Student: The target is a putative prefoldin subunit 6 from Cryptosporidium: MDFKSLETLTKEFVDTQKKYEQISERHRLLITQQSENDMVFKELEQLESDAVIFKLVGNVMVKQSLEDSKANVSKRLEYIKSELQSISKVSQDLQKTLIEKSSKIEKIQSKAS

The starting binder is a nanobody, numbered sequentially along its chain: QVQLQESGGGLVQAGGSLRLSCAASGTIVSRRTVGWYRQAPGKEREFVATITIGGITEYADSVKGRFTISRDNAKNTVYLQMNSLKPEDTAVYYCAVLLSRTLGLWYWGQGTQVTVSS

In silico complex, binder last:
Amino acid sequence: MDFKSLETLTKEFVDTQKKYEQISERHRLLITQQSENDMVFKELEQLESDAVIFKLVGNVMVKQSLEDSKANVSKRLEYIKSELQSISKVSQDLQKTLIEKSSKIEKIQSKAS
Amino acid sequence: QVQLQESGGGLVQAGGSLRLSCAASGTIVSRRTVGWYRQAPGKEREFVATITIGGITEYADSVKGRFTISRDNAKNTVYLQMNSLKPEDTAVYYCAVLLSRTLGLWYWGQGTQVTVSS
Repeated sequence: MDFKSLETLTKEFVDTQKKYEQISERHRLLITQQSENDMVFKELEQLESDAVIFKLVGNVMVKQSLEDSKANVSKRLEYIKSELQSISKVSQDLQKTLIEKSSKIEKIQSKAS
Repeated sequence: QVQLQESGGGLVQAGGSLRLSCAASGTIVSRRTVGWYRQAPGKEREFVATITIGGITEYADSVKGRFTISRDNAKNTVYLQMNSLKPEDTAVYYCAVLLSRTLGLWYWGQGTQVTVSS
């Protein structure tokens, strides 16, 4: 039996579990941001064509056309969608790693009994 | 379609008072942070006051103690009470609604003129 190998695998499992928790928190944040940006886009769609929009850049308000504002929100939504797809892949890879390390730990533990 | 409408501007003597209103159809004013900004001739637009959904207010130093921002969510309206007016308060006053904090997007009204004579 190799108790140092078990200790190393257990630490790697905990470290991977920590990464999985971090990705899960980012997923929740992105879902919230997606909902907020969907609402903003819908409200921009309701405004008259001559609506005056300003964008805060640093400490300065810059006039922005309604169409540019819609485009910027749409690009933000595309970015969020891409990030959610990436997180799904990373989450799958981390779950696979957790299963593999759990199986190795179980095999070592059963041999020690 | 939704449009912001400022009202309540006018001519007033120094030391006088005015109350500005900012209203819109729907809930755009009642469900968002709203601010008042002003622009004097030849100057940049400057911040005056804001009020959040939860009623937290902020004021420019130049108007603290003289101006009060408030909201009536049942009427979808925000007010700016301006007391102890000075000639330097003369400007077009604009209502602005925060659409997105993350993107810094504000929807801006047409403005109402305030003129303070000495």

How does it sit?

Tutor: The complexes are all computer models, so every binding outcome is a prediction rather than a measurement. Binder G104, W106 and W108 make backbone hydrogen bonds to target L56, F54 and V52, like an added strand. In CDR3, S100 meets target V40, L103 meets V73, L105 meets K55, and Y107 covers L47, A51 and I53. R32 in CDR1 forms a salt bridge with target E43, and the binder's N-terminus lies by L47 and E48. Each step modifies the template, the best design so far, which only an improvement displaces.

Student: Assume S100->L/L103->G/Y107->F were introduced. Is binding predicted to drop?

Tutor: Yes, sharply, and no reliable pose emerges. Glycine removes the side chain that met target V73, leucine adds bulk beside V40, and phenylalanine lacks tyrosine's hydroxyl. Their effects cannot be separated.

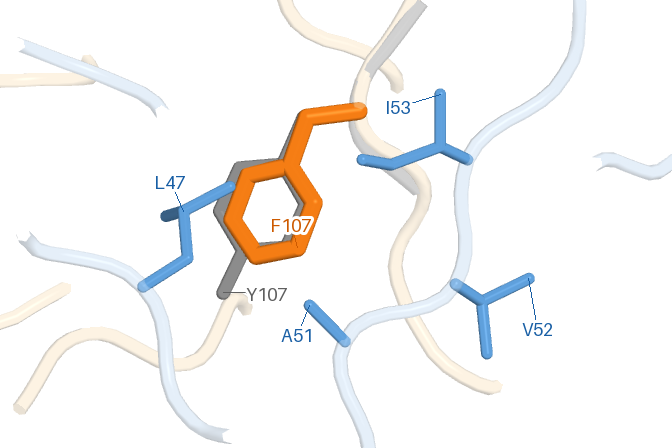
Y107->F near target L47, A51 and I53, with the old side chain gray, the new one orange and target residues blue. Dashes in these pictures mark polar contacts in a single prediction; only those that persist from model to model count as bonds in the text.

Student: Is L105->E/Y107->S predicted to be deleterious?

Tutor: Yes, severely, leaving the pose uncertain. Glutamate might have paired with target K55, but serine is too small to cover L47 and I53. Shedding two hydrophobic side chains probably costs too much.

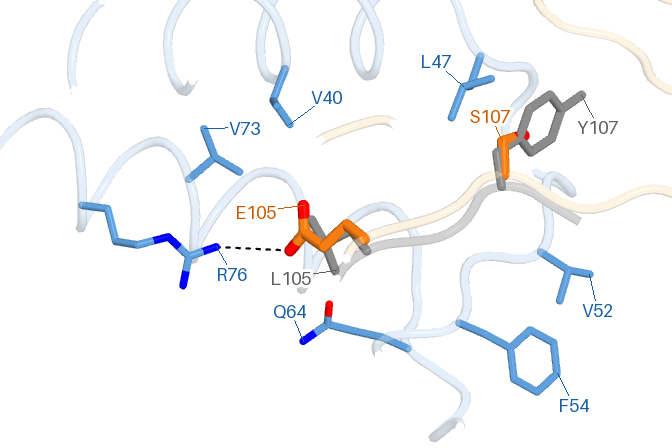
L105->E/Y107->S with target V40, L47, F54 and V73.

Student: Briefly: V29->I/R101->E/Y107->W and predicted binding?

Tutor: It improves, and this becomes the template. W107 keeps target L47 and I53 but gives up A51, while binder I28 gains contact with E43. Positions 29 and 101 make no lasting contact before or after. The broader ring may suit this hydrophobic patch, though no variant isolates it.

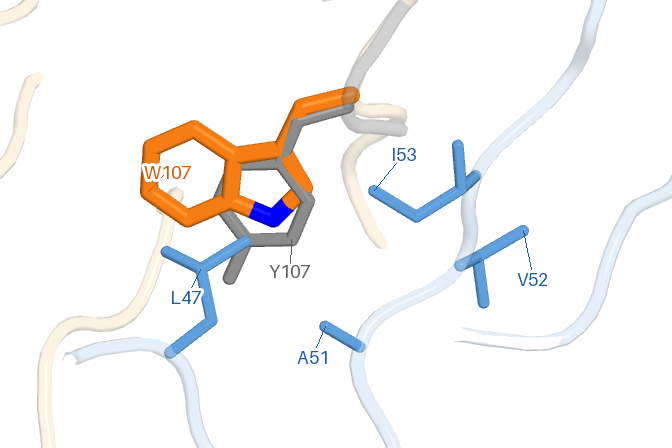
Y107->W beside target L47, A51 and I53.

Student: Can you tell me whether R32->K/L99->I/L105->P improves or worsens predicted binding?

Tutor: It worsens it greatly, with no dependable pose. Lysine keeps the charge but has less reach toward target E43, and isoleucine reshapes a residue that grazed V40, E43, L44 and I53. Proline at 105 could distort the paired backbone on either side.

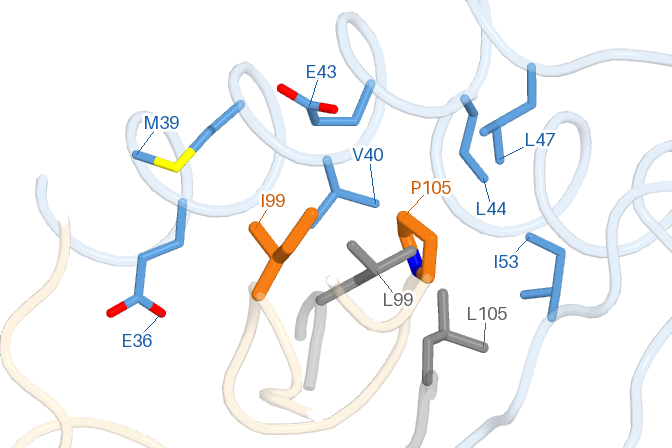
L99->I/L105->P with target V40, E43, L44 and I53.

Student: With L99->N/G104->E, is binding predicted to drop?

Tutor: Yes, steeply, and the pose shifts. N99 rests against target V40, while E104 trades the L56 backbone bond for contact with K55 and hydrogen bonds to Q64 and S69. Binder L103 takes over the L56 bond and E101 pairs with target R76, but binder Q3, I28 and S100 lose contacts. The new polar bonds apparently cannot repay the rearrangement.

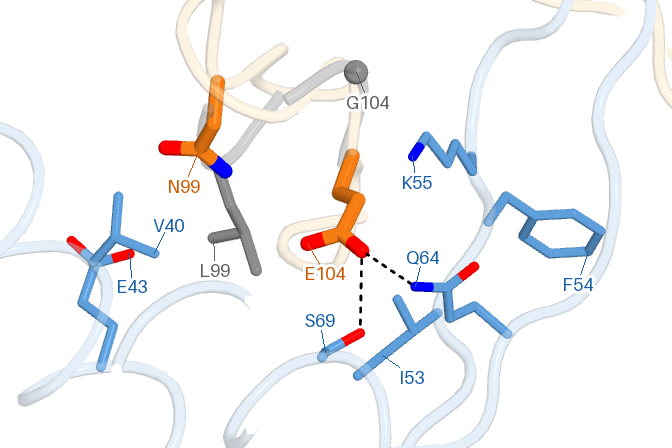
L99->N/G104->E with target V40, K55, Q64 and S69.

Student: Is L99->F/L103->Y expected to be deleterious?

Tutor: Yes, strongly, and the binder finds no clear placement. The leucines lay near target V40 and L44, and against V73, respectively. Two rigid rings may fit these helices poorly.

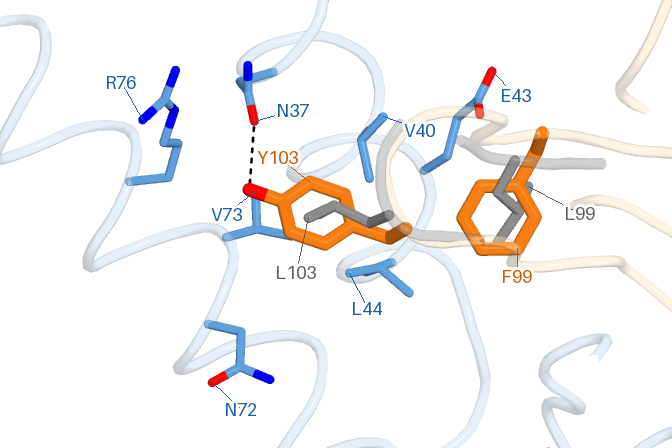
L99->F/L103->Y with target V40, L44 and V73.

Student: Briefly: binder I53->V/E58->N and predicted binding?

Tutor: It improves, so both replacements enter the template. Neither CDR2 position holds a contact with the target, before or after. Binder V2 newly meets target Q46, but the contacts do not really explain the gain.

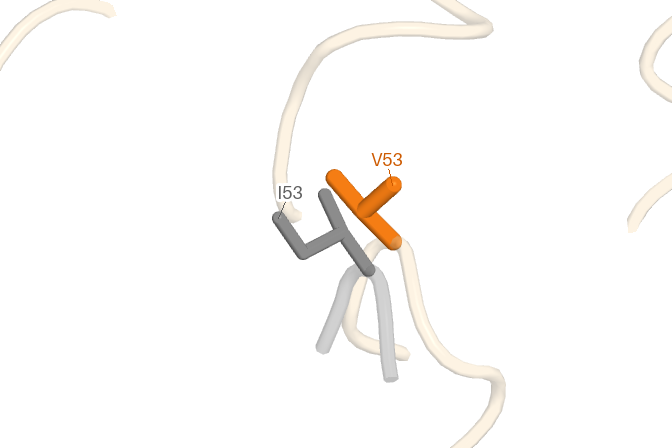
Binder I53->V, with no target residue close enough to draw.

Student: Does I28->T/R31->K/W107->Y improve or worsen predicted binding?

Tutor: It worsens it markedly, and the pose is unresolved. Binder I28 lay against target E43, R31 brushed M39 and E43, and W107 covered L47 and I53. All three side chains shrink, perhaps loosening CDR1 and CDR3 together.

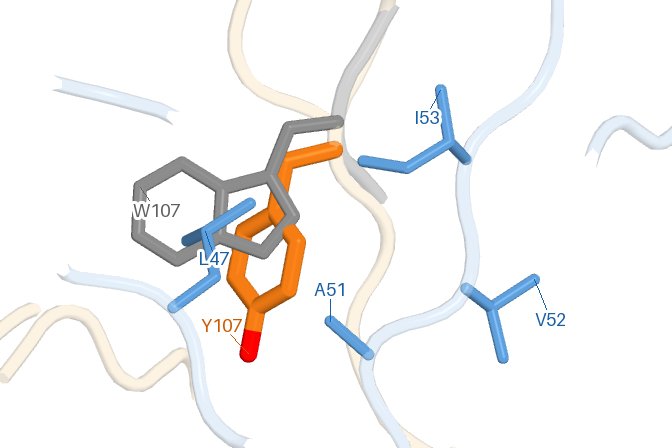
W107->Y beside target L47, A51 and I53.

Student: Assume R32->I/S100->L/G104->L. Is binding predicted to drop?

Tutor: Yes, heavily, with no trustworthy pose. Isoleucine cannot form the salt bridge to target E43. The leucines may also crowd places where small residues met V40 and the L56 backbone.

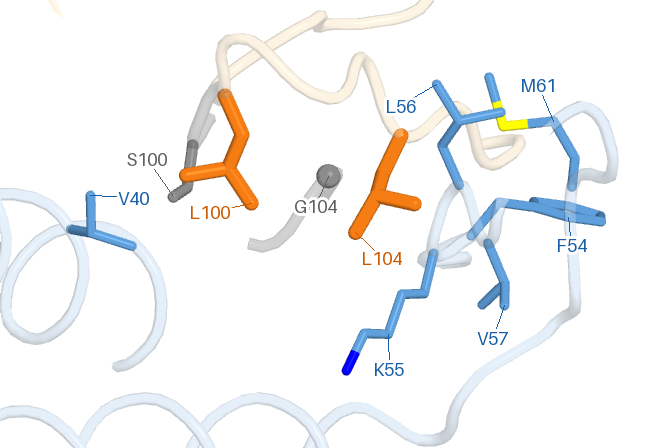
S100->L/G104->L, laid onto the template's pose, with target V40, K55 and L56.

Student: Is R32->S/L99->F predicted to be deleterious?

Tutor: Yes, very. F99 extends leucine's contact with target L44 to E43 and L47, and binder Q3 gains a hydrogen bond to E48. However, S32 loses E43, binder V2 loses Q46 and E48, and S100 loses V40. The extra packing seemingly cannot offset these losses.

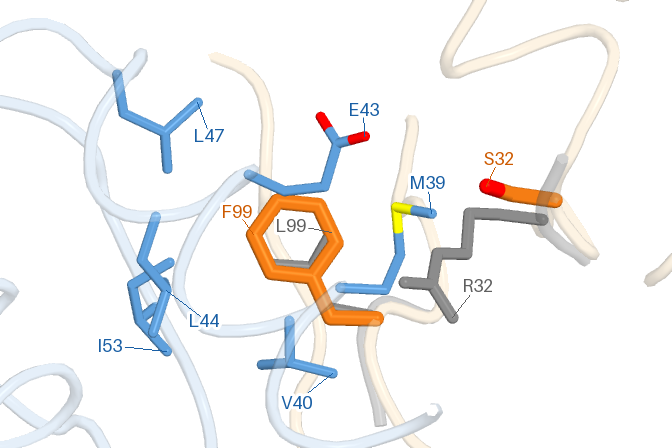
R32->S/L99->F with target E43, L44 and L47.

Student: Briefly: L103->F/L105->V and predicted binding?

Tutor: It is badly impaired, and no convincing pose remains. The leucines met target V73 and K55. Both replacements are still hydrophobic, which suggests that size and shape matter too.

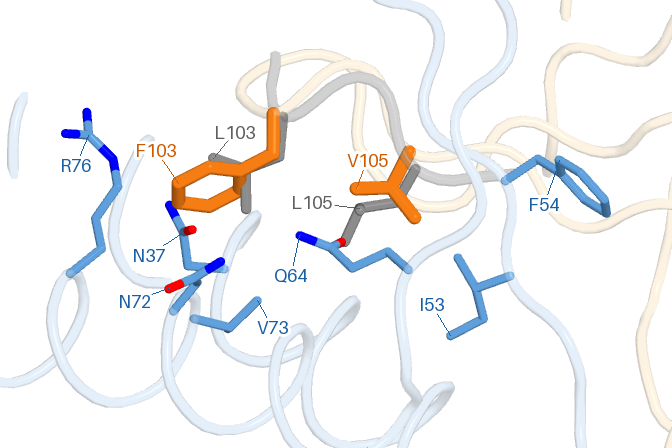
L103->F/L105->V with target I53, F54 and V73.

Student: Does G104->E/L105->Y improve or worsen predicted binding?

Tutor: It worsens it greatly, leaving the placement in doubt. Enlarging both neighbors may obstruct the close approach to target K55 and the backbone of L56.

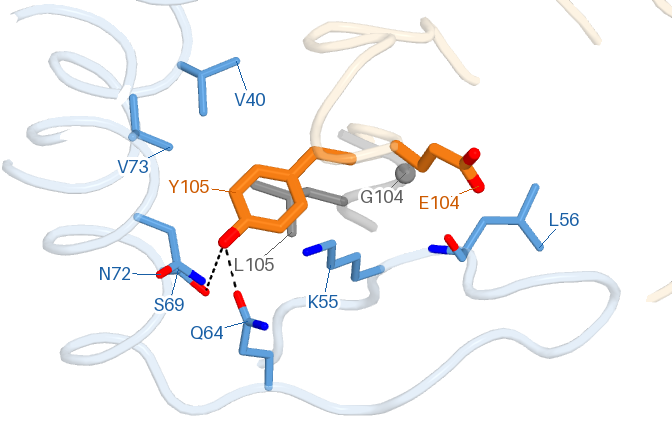
G104->E/L105->Y with target K55, L56 and S69.

Student: Assume R32->H/L105->I. Is binding predicted to drop?

Tutor: No, it is predicted to rise, and this becomes the template. H32 replaces the salt bridge to target E43 with a hydrogen bond and packing. I105 leaves K55 and lightly touches I53, F54, S69 and V73, while binder Q3 gains a hydrogen bond to E48. Histidine's polar ring may suit E43, and isoleucine generally favors strands, but neither can be credited alone.

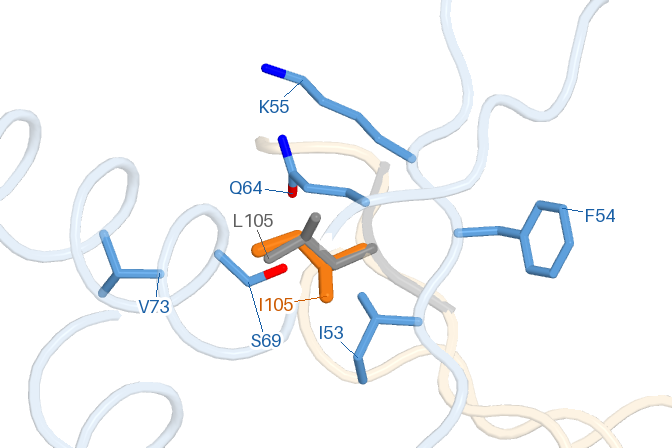
L105->I among target I53, F54, K55, S69 and V73.

Student: Is R31->K/W107->Y expected to be deleterious?

Tutor: Yes, strongly. In this template R31 forms a salt bridge with target E43, which K31 does not keep. Y107 covers L47 and I53 and regains A51. Binder V2, T27 and Y37 gain contacts, but V2 and Q3 lose theirs with E48, and I28 with E43. Positive charge alone seems insufficient at 31, though tyrosine may share the blame.

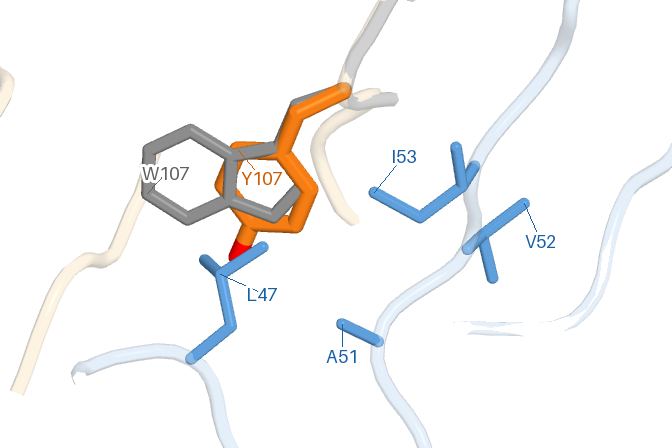
W107->Y next to target L47, A51 and I53.

Student: Briefly: S100->V/L103->D and predicted binding?

Tutor: It is greatly impaired. V100 keeps target V40 and adds V73, and I105 reaches K55. D103 forms a salt bridge with R76, where leucine lay against both V73 and R76, and binder V2 loses its backbone bond to E48. An exposed charge pair may be a poor trade for hydrophobic cover.

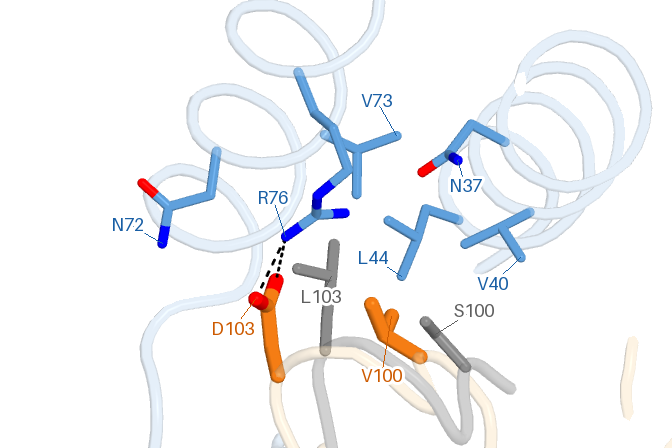
S100->V/L103->D with target V40, V73 and R76.

Student: Does L103->Y/W106->L improve or worsen predicted binding?

Tutor: It worsens it severely, without a settled pose. Tyrosine may crowd target V73 and R76. Leucine could still bond to the F54 backbone, but offers M61 less surface than tryptophan did.

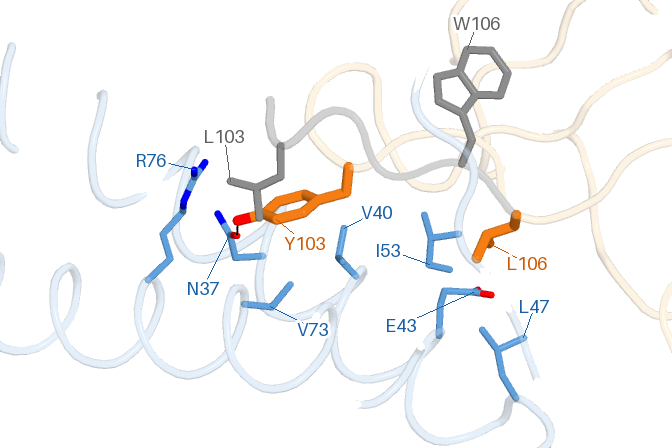
L103->Y/W106->L with target V40, I53, V73 and R76.

Student: Assume G104->S/W106->L/W107->Y. Is binding predicted to drop?

Tutor: Yes, a long way, and the pose is unreliable. Serine adds a side chain where glycine bonded to target L56, and both tryptophans shrink, one by M61 and one by L47 and I53. Together they probably unsettle the strand pairing.

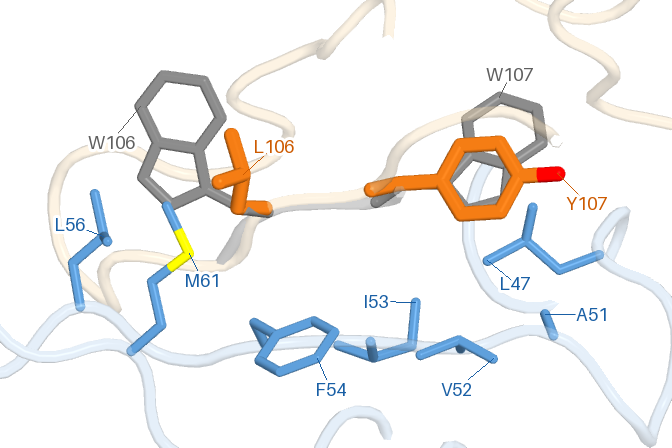
W106->L/W107->Y with target L47, I53, F54 and M61.

Student: Which design is best overall?

Tutor: The template carrying V29->I/R32->H/I53->V/E58->N/R101->E/L105->I/Y107->W: QVQLQESGGGLVQAGGSLRLSCAASGTIISRHTVGWYRQAPGKEREFVATITVGGITNYADSVKGRFTISRDNAKNTVYLQMNSLKPEDTAVYYCAVLLSETLGIWWWGQGTQVTVSS

It is predicted to bind far better than the start, with moderate confidence in the modeled interface.

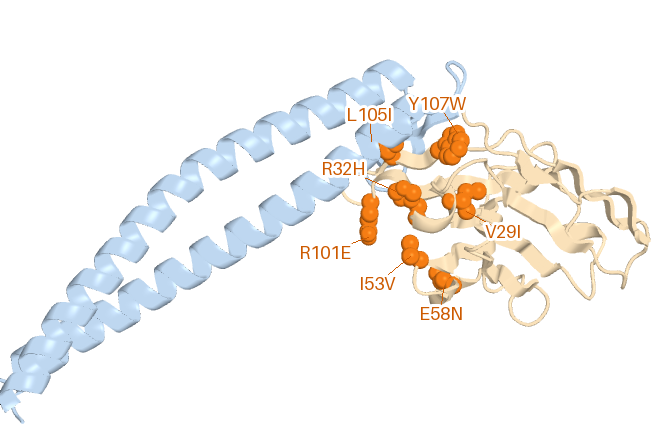
The final complex, with the target pale blue, the binder pale orange and the changed side chains as orange spheres.

Student: What does this target want from a binder?

Tutor: The predictions favor backbone pairing with target V52, F54 and L56 through binder W108, W106 and G104, with tryptophans covering M61 at 106 and L47 and I53 at 107. They favor leucine at 103 against V73 and R76, leucine at 99, a small serine at 100 by V40, and isoleucine at 105. Target E43 is best served by binder I28, R31 and H32, offering packing, a salt bridge and a hydrogen bond, while the binder's N-terminus holds Q46 through E48.

They disfavor any side chain tried at 104, rings at 99 or 103, lysine at 31 or 32, smaller residues at 106 or 107, and trading hydrophobic cover for charge. Since every replacement came with others, these remain inferences about individual positions.